Scientist: The target is 3-hydroxyacyl-CoA dehydrogenase, possibly just one domain, and the site is largely helical, bordered by strands and loops.

The target sequence is MSVSTTQRLGARPKPKRRLPVRGSGGNSIDVRLVARSIAQAVVEVLAGTRPIQQLAVSLSDDCYFSLQHRAALTREHAAKSRASQRIHLSPMVRSVRVCSISDTICEASVVVAEEHRCRALAIRLELMDDVWQVTALEIG

The starting binder, a nanobody, is QLQLVESGGGLVQAGGSLRLSCTASGSWDSMGWFRQGPGKEREFVAVILVSWGSTFYVDSVKGRFTISRDNAKNTLYLQMNSLKSEDTAVYYCAALTMAEGIRQYWGKGTRVTVSS

Backbone model:
Amino acid sequence: MSVSTTQRLGARPKPKRRLPVRGSGGNSIDVRLVARSIAQAVVEVLAGTRPIQQLAVSLSDDCYFSLQHRAALTREHAAKSRASQRIHLSPMVRSVRVCSISDTICEASVVVAEEHRCRALAIRLELMDDVWQVTALEIG
Amino acid sequence: QLQLVESGGGLVQAGGSLRLSCTASGSWDSMGWFRQGPGKEREFVAVILVSWGSTFYVDSVKGRFTISRDNAKNTLYLQMNSLKSEDTAVYYCAALTMAEGIRQYWGKGTRVTVSS
């Protein structure tokens, strides 16, 4: 185990985080709404219409790096095939199914329609330090 | 941080219509409506996503309720037509933001009472 200077992988820059504000803070979410919104944001990152940095705090490190890698491959493919993605590839969530595992762990399956295909996403949400985060993300 | 102010609730006869409004004080990634009827858990009603403008409704309101937005006023609307007594509830506006972690904000609610 290195204590040193592997400077990037586990320690990406994050926006300064404020503590949860009063009122309907960190554990008062509707999982269905969150799953829809995350799924759309993920597909937008893959399509190049959302900067991944907007999800830096919402995704665990493993999910962030996995999505970043997949988005880079998607952009590389689009550049070679002139499949520039814009308004006509804006994703539309078709269905959401959710399962509450506990008060702090939820899972969701989301189908997102794109112009020429549907994607299935599997999303795990966990409440960690009063902030909900995506801790597992599978993209079909 | 994000403040949500609902309006438009009231007493209406069955078959009537109401339009709810929710104005947000800042940016959001999705916004929607939830409701809580007497003795019931809060349930999803409708949502609109910021990017495509995709909308989703609970089955019991499809064809009767319409969610929409006015981006210039940062305001979400719920047009409720053909109201039924089972639509009686406190209606809550909700917004999701993701830039600072997954955060969901709720308004204080506006009461809709449908009399028969």
């Amino acid at each position: 185990m290195s204590v040193s200077t592997t400077q990037r992988l586990g320690a990406r820059p994050k926006p300064k985080r404020r503590l949860p504000v009063r009122g309907s803070g960190g554990n008062s979410i509707d999982v269905r709404l969150v799953a829809r919104s995350i799924a759309q944001a993920v597909v937008e990152v893959l399509a190049g219409t959302r900067p991944i940095q907007q999800l830096a705090v919402s995704l665990s490190d493993d999910c962030y790096f996995s999505l970043q890698h997949r988005a880079a491959l998607t952009r590389e493919h689009a550049a070679k095939s002139r499949a520039s993605q814009r308004i006509h590839l804006s994703p539309m969530v078709r269905s959401v199914r959710v399962c509450s595992i506990s008060d702090t762990i939820c899972e969701a399956s989301v189908v997102v329609a794109e112009e020429h295909r549907c994607r299935a996403l599997a999303i795990r949400l966990e409440l960690m330090d009063d902030v909900w985060q995506v801790t597992a993300l599978e993209i079909g | 941080q994000l403040q949500l102010v609902e309006s438009g609730g009231g007493l209406v006869q069955a078959g009537g219509s109401l339009r709810l409004s929710c104005t947000a004080s800042g940016s959001w990634d999705s916004m929607g409506w939830f409701r809580q009827g007497p003795g019931k858990e809060r349930e999803f009603v409708a949502v609109i996503l910021v990017s495509w403008g995709s909308t989703f409704y609970v089955d019991s309101v499809k064809g009767r309720f319409t969610i929409s937005r006015d981006n210039a006023k940062n305001t979400l609307y719920l047009q409720m037509n053909s109201l039924k007594s089972e639509d009686t509830a406190v209606y809550y506006c909700a917004a999701l933001t993701m830039a600072e972690g997954i955060r969901q904000y709720w308004g204080k609610g506006t009461r809709v009472t449908v009399s028969s």

Colleague: All structures and outcomes here are computed predictions, not measurements. Numbering runs sequentially along each chain, without an antibody scheme.

Scientist: Each round makes one replacement in the running best binder. How would you categorise Q to K at position 104?

Colleague: Strongly affinity-reducing, by prediction. Binder Q104 rests against target I29 and D30, hydrogen-bonding to the D30 backbone. Lysine yields no reliable pose, perhaps because it cannot reproduce the amide's bonding.

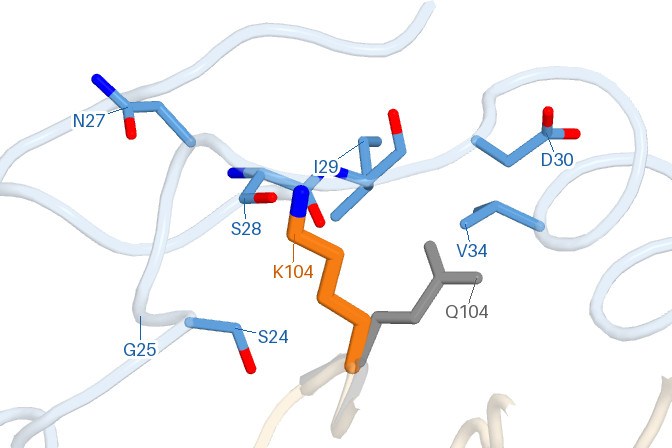
Q to K at position 104, overlaid on the earlier pose near target I29 and D30, with the old side chain gray, the new orange and target residues blue. These views use one predicted model apiece and draw its polar contacts as dashes; only those that persist from model to model count as bonds in the text.

Scientist: Imagine changing only M to W at position 98. How would affinity compare?

Colleague: Predicted affinity is far lower. Binder M98 nestles against target S37, I38 and L55, with a backbone hydrogen bond to S58. Tryptophan leaves the docking uncertain and is probably too bulky.

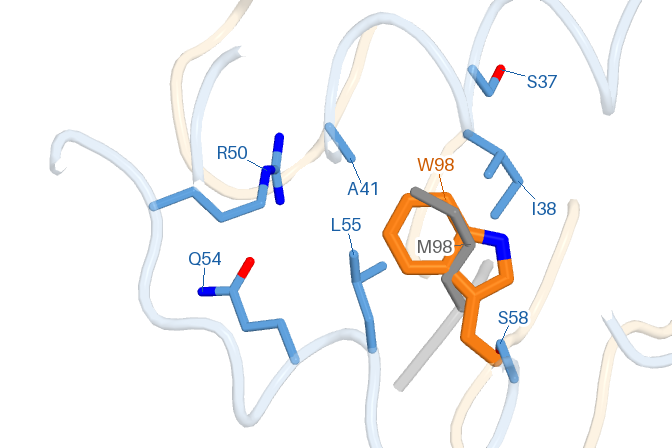
M to W at position 98, near target S37, I38 and L55.

Scientist: Does A to G at position 99 improve affinity?

Colleague: No, predicted affinity drops. The alanine only grazes target Q54 and V57, yet glycine gives no dependable pose. Added loop flexibility may be responsible.

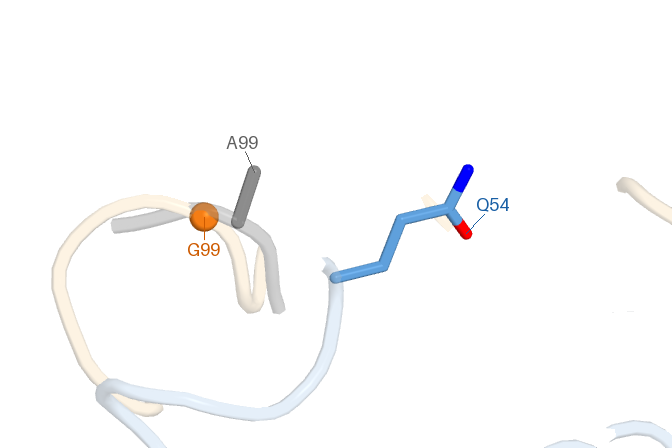
A to G at position 99, near target Q54.

Scientist: Categorise L to V at position 49.

Colleague: Affinity-reducing in the model. The leucine leans on target Q40. Valine may be too short to reach it, though the variant's placement is uncertain.

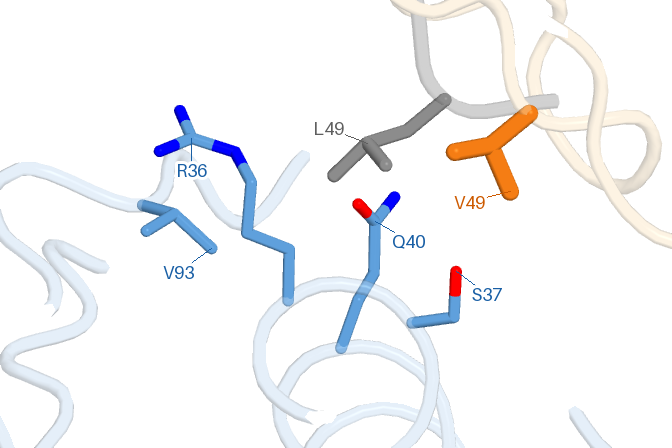
L to V at position 49, near target R36 and Q40.

Scientist: How would a version with W to V at position 52 compare?

Colleague: Predicted affinity is roughly unchanged. Tryptophan lies against target S90, while valine makes no lasting contact, suggesting that this packing adds little. The start remains the running best.

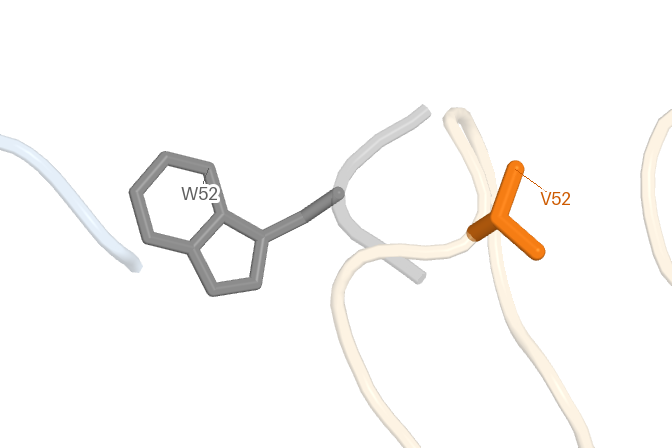
W to V at position 52, with the old binder overlaid on the new pose.

Scientist: Does M to L at position 98 improve affinity?

Colleague: Yes, predicted affinity improves, and this becomes the running best. Leucine loses contact with target S37 but keeps I38, L55 and the backbone bond to S58, while binder L96 gains target L33. A compact, less flexible hydrophobic side chain may suit this helical surface better.

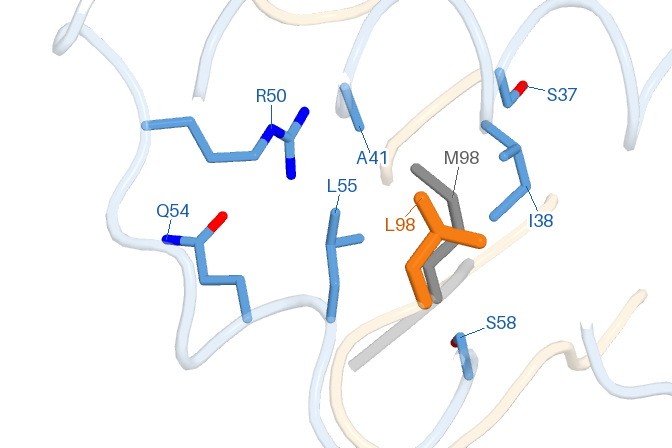
M to L at position 98, near target I38, L55 and S58.

Scientist: Which category fits W to S at position 52?

Colleague: Affinity-neutral by prediction, so tryptophan stays. The pose shifts, and packing against target S90 gives way to glancing contact with Q40, S90 and P91.

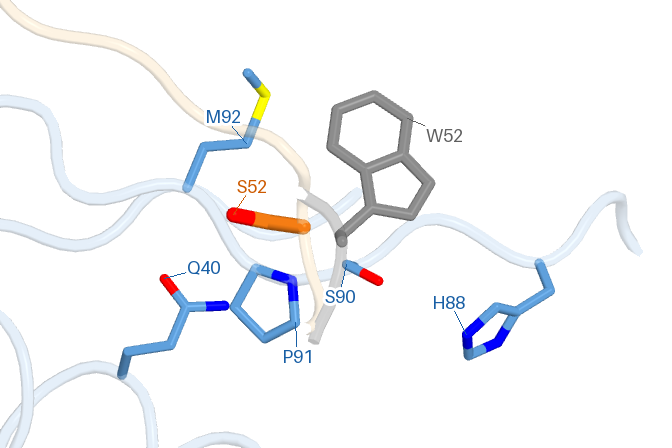
W to S at position 52, near target Q40, S90 and P91.

Scientist: Suppose the only difference is V to L at position 47.

Colleague: Expect comparable affinity, so valine stays. Leucine keeps target L33 and also reaches R36. The binder shifts, its W52 trading target S90 for V43, with no apparent net benefit.

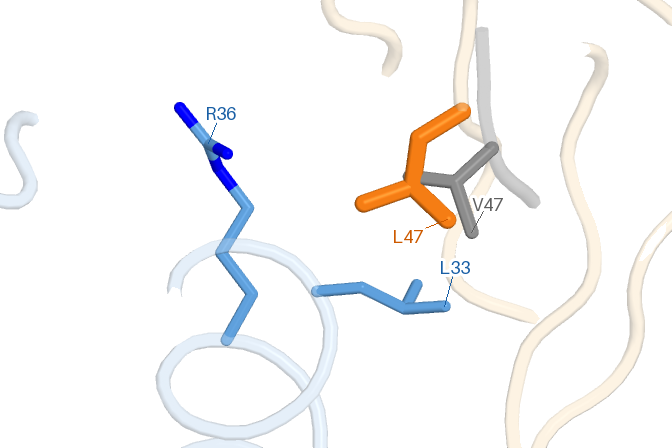
V to L at position 47, near target L33 and R36.

Scientist: Tell me whether R to W at position 103 improves affinity.

Colleague: No, predicted affinity falls sharply. The arginine only brushes target N27 and V131, and tryptophan yields no trustworthy pose. Such light contacts do not explain the loss.

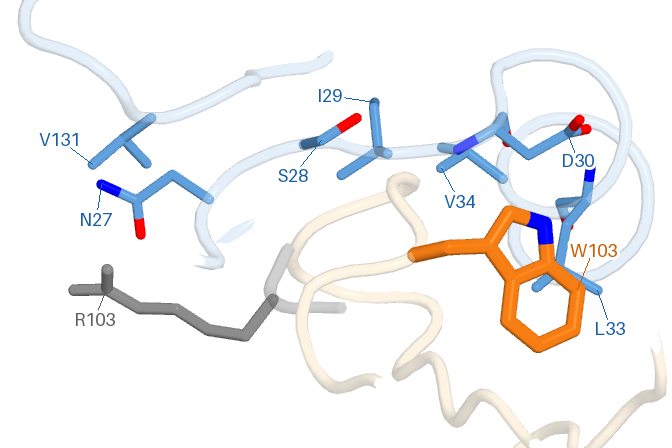
R to W at position 103, overlaid on the earlier pose near target N27 and V131.

Scientist: How would you classify L to R at position 98?

Colleague: Strongly affinity-reducing in the prediction, with no settled pose. Leucine sits against the nonpolar target residues I38 and L55, where a long, charged side chain is probably costly to bury.

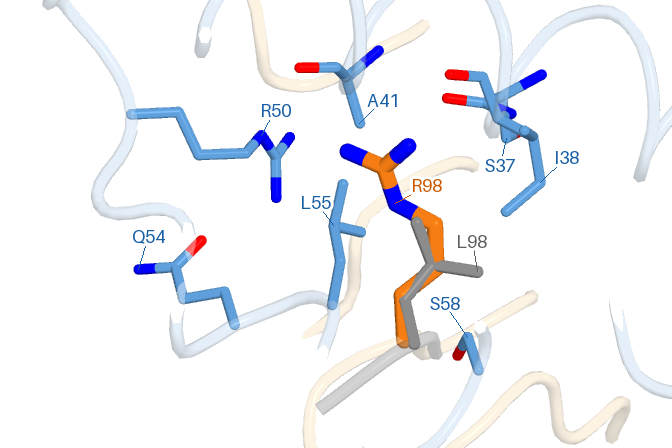
L to R at position 98, overlaid on the earlier pose near target I38 and L55.

Scientist: Imagine the running best with W to T at position 52.

Colleague: Its predicted affinity is lower. Packing against target S90 disappears, and threonine merely skims E44. The pose shifts, and binder W106 loses its hydrogen bond to the target S28 backbone. Since valine and serine are tolerated, that distant loss may matter more than side-chain size.

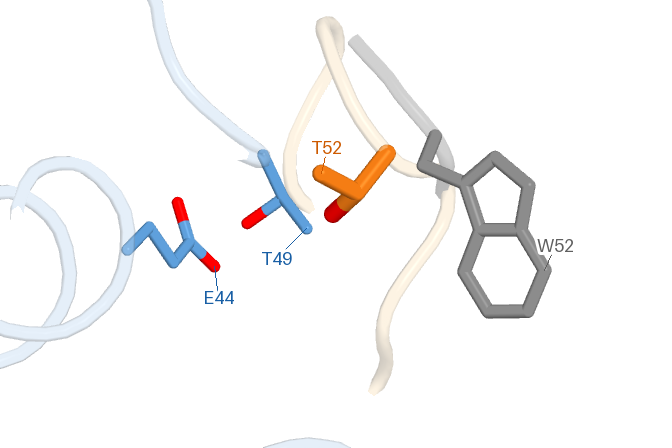
W to T at position 52, near target E44 and T49, with the old binder overlaid on the new pose.

Scientist: Does I to Y at position 102 improve affinity?

Colleague: No, modelled affinity drops steeply. The isoleucine fits among target V34, I38, S58, W132 and Q133. Tyrosine gives no reliable placement, and its ring and hydroxyl probably overfill this largely hydrophobic pocket.

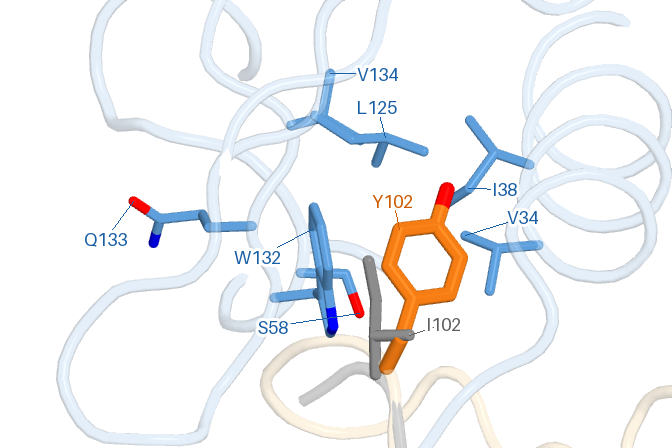
I to Y at position 102, overlaid on the earlier pose near target V34, I38 and W132.

Scientist: Categorise G to L at position 101.

Colleague: Predicted to be strongly affinity-reducing. Glycine lightly meets target V57 and S58, and leucine leaves the pose unresolved. The loop may need glycine's small size or backbone freedom.

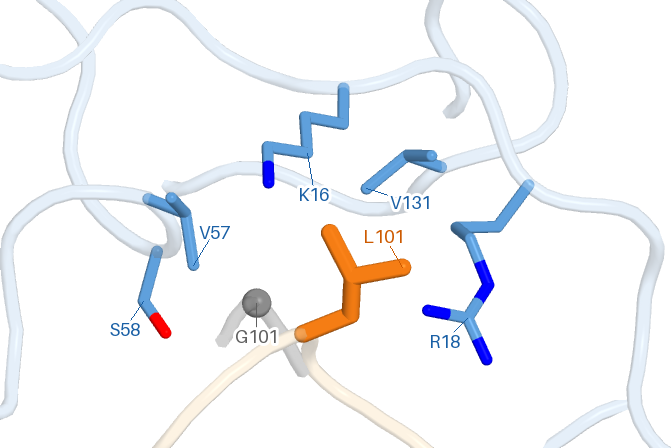
G to L at position 101, near target V57 and S58.

Scientist: How would affinity compare with only S to A at position 30?

Colleague: Predicted affinity is higher, and the replacement is carried forward. Serine hydrogen-bonds to target S37, whereas alanine settles against L33 in a shifted pose. Nonpolar packing may be worth more here than a bond that competes with water.

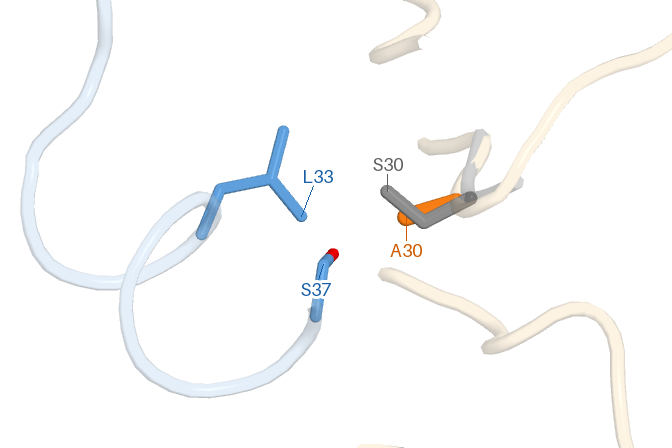
S to A at position 30, near target L33 and S37.

Scientist: Does W to A at position 28 improve affinity?

Colleague: Yes, predicted affinity improves greatly, making this the running best. Neither side chain holds a stable contact with the target. However, binder D29 and S51 gain backbone hydrogen bonds to target Q40, and S51 also packs against it. Removing the large ring may let these residues seat more closely.

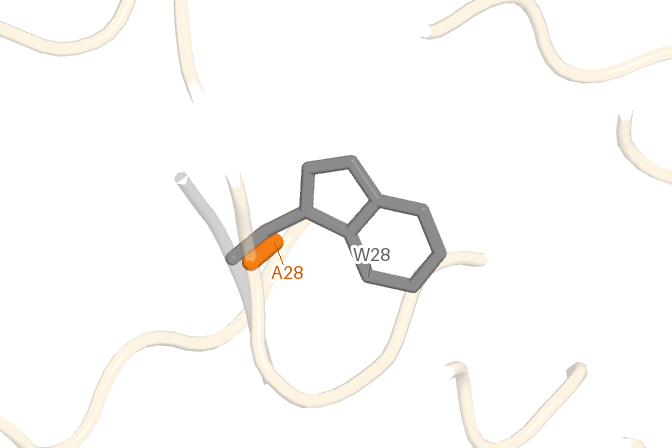
W to A at position 28, with no target residue close enough to draw.

Scientist: Which category fits F to Q at position 56?

Colleague: Affinity-neutral in the model, so phenylalanine stays. Its packing against target R36 and V93 gives way to a hydrogen bond with R36, while binder S54 gains bonds to R36 and the V93 backbone. The polar gains seem to offset the lost packing.

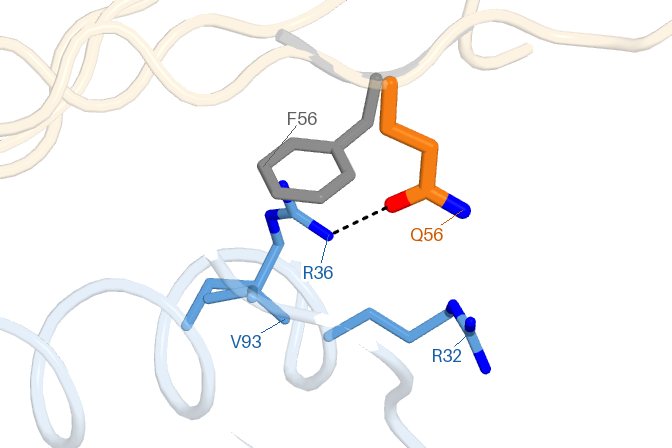
F to Q at position 56, near target R36 and V93.

Scientist: Imagine a version differing only by S to N at position 51.

Colleague: Expected affinity is comparable, so serine stays. Asparagine keeps the contacts with target Q40 and the hydrogen bond to E44, and adds packing against E44. Binder W52 also bonds to E44, but binder L96 loses target S37, possibly cancelling the gain.

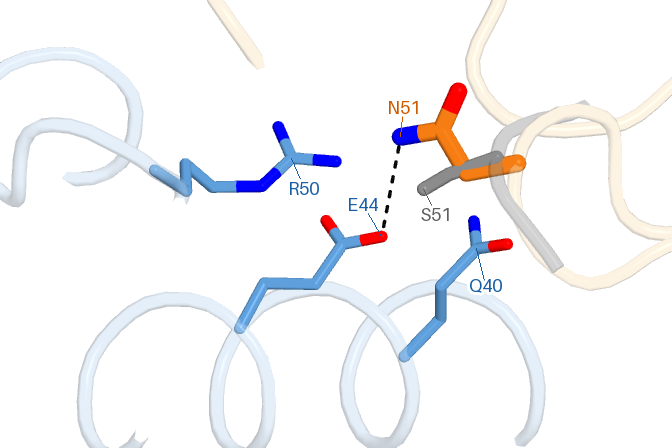
S to N at position 51, near target Q40 and E44.

Scientist: Which design ranks highest overall?

Colleague: The one combining M to L at position 98, S to A at position 30 and W to A at position 28. It is predicted to bind far better than the start, with a confidently modelled interface.

Its sequence is QLQLVESGGGLVQAGGSLRLSCTASGSADAMGWFRQGPGKEREFVAVILVSWGSTFYVDSVKGRFTISRDNAKNTLYLQMNSLKSEDTAVYYCAALTLAEGIRQYWGKGTRVTVSS

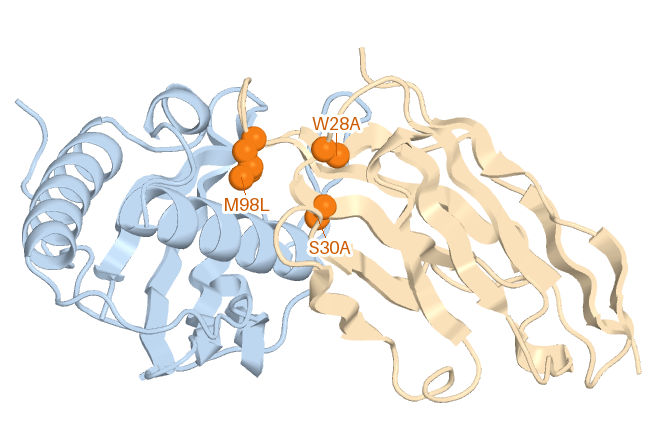
The final complex, with the target pale blue, the binder pale orange and the side chains that differ from the start as orange spheres.

Scientist: What does this target want from a binder?

Colleague: The predictions favor medium-sized aliphatic side chains at binder positions 98 and 102, covering target V34, I38, L55 and W132, and glutamine at 104 to bond with the target D30 backbone. They prefer alanine at binder positions 28 and 30. Binder D29, L49, S51 and W52 gather around target Q40, with D29 also forming a salt bridge to target R50.

Binder positions 47, 51 and 56 tolerate the alternatives tried. Position 52 accepts valine or serine, though not threonine, in earlier designs, but its tryptophan packs broadly in the final one, including against target V43, M92 and V93, so that tolerance may not persist. The predictions advise against a large ring or positive charge at binder position 98, tyrosine at 102, lysine at 104 and shortening L49. They also favor keeping binder A99, G101 and R103, however light their contacts look.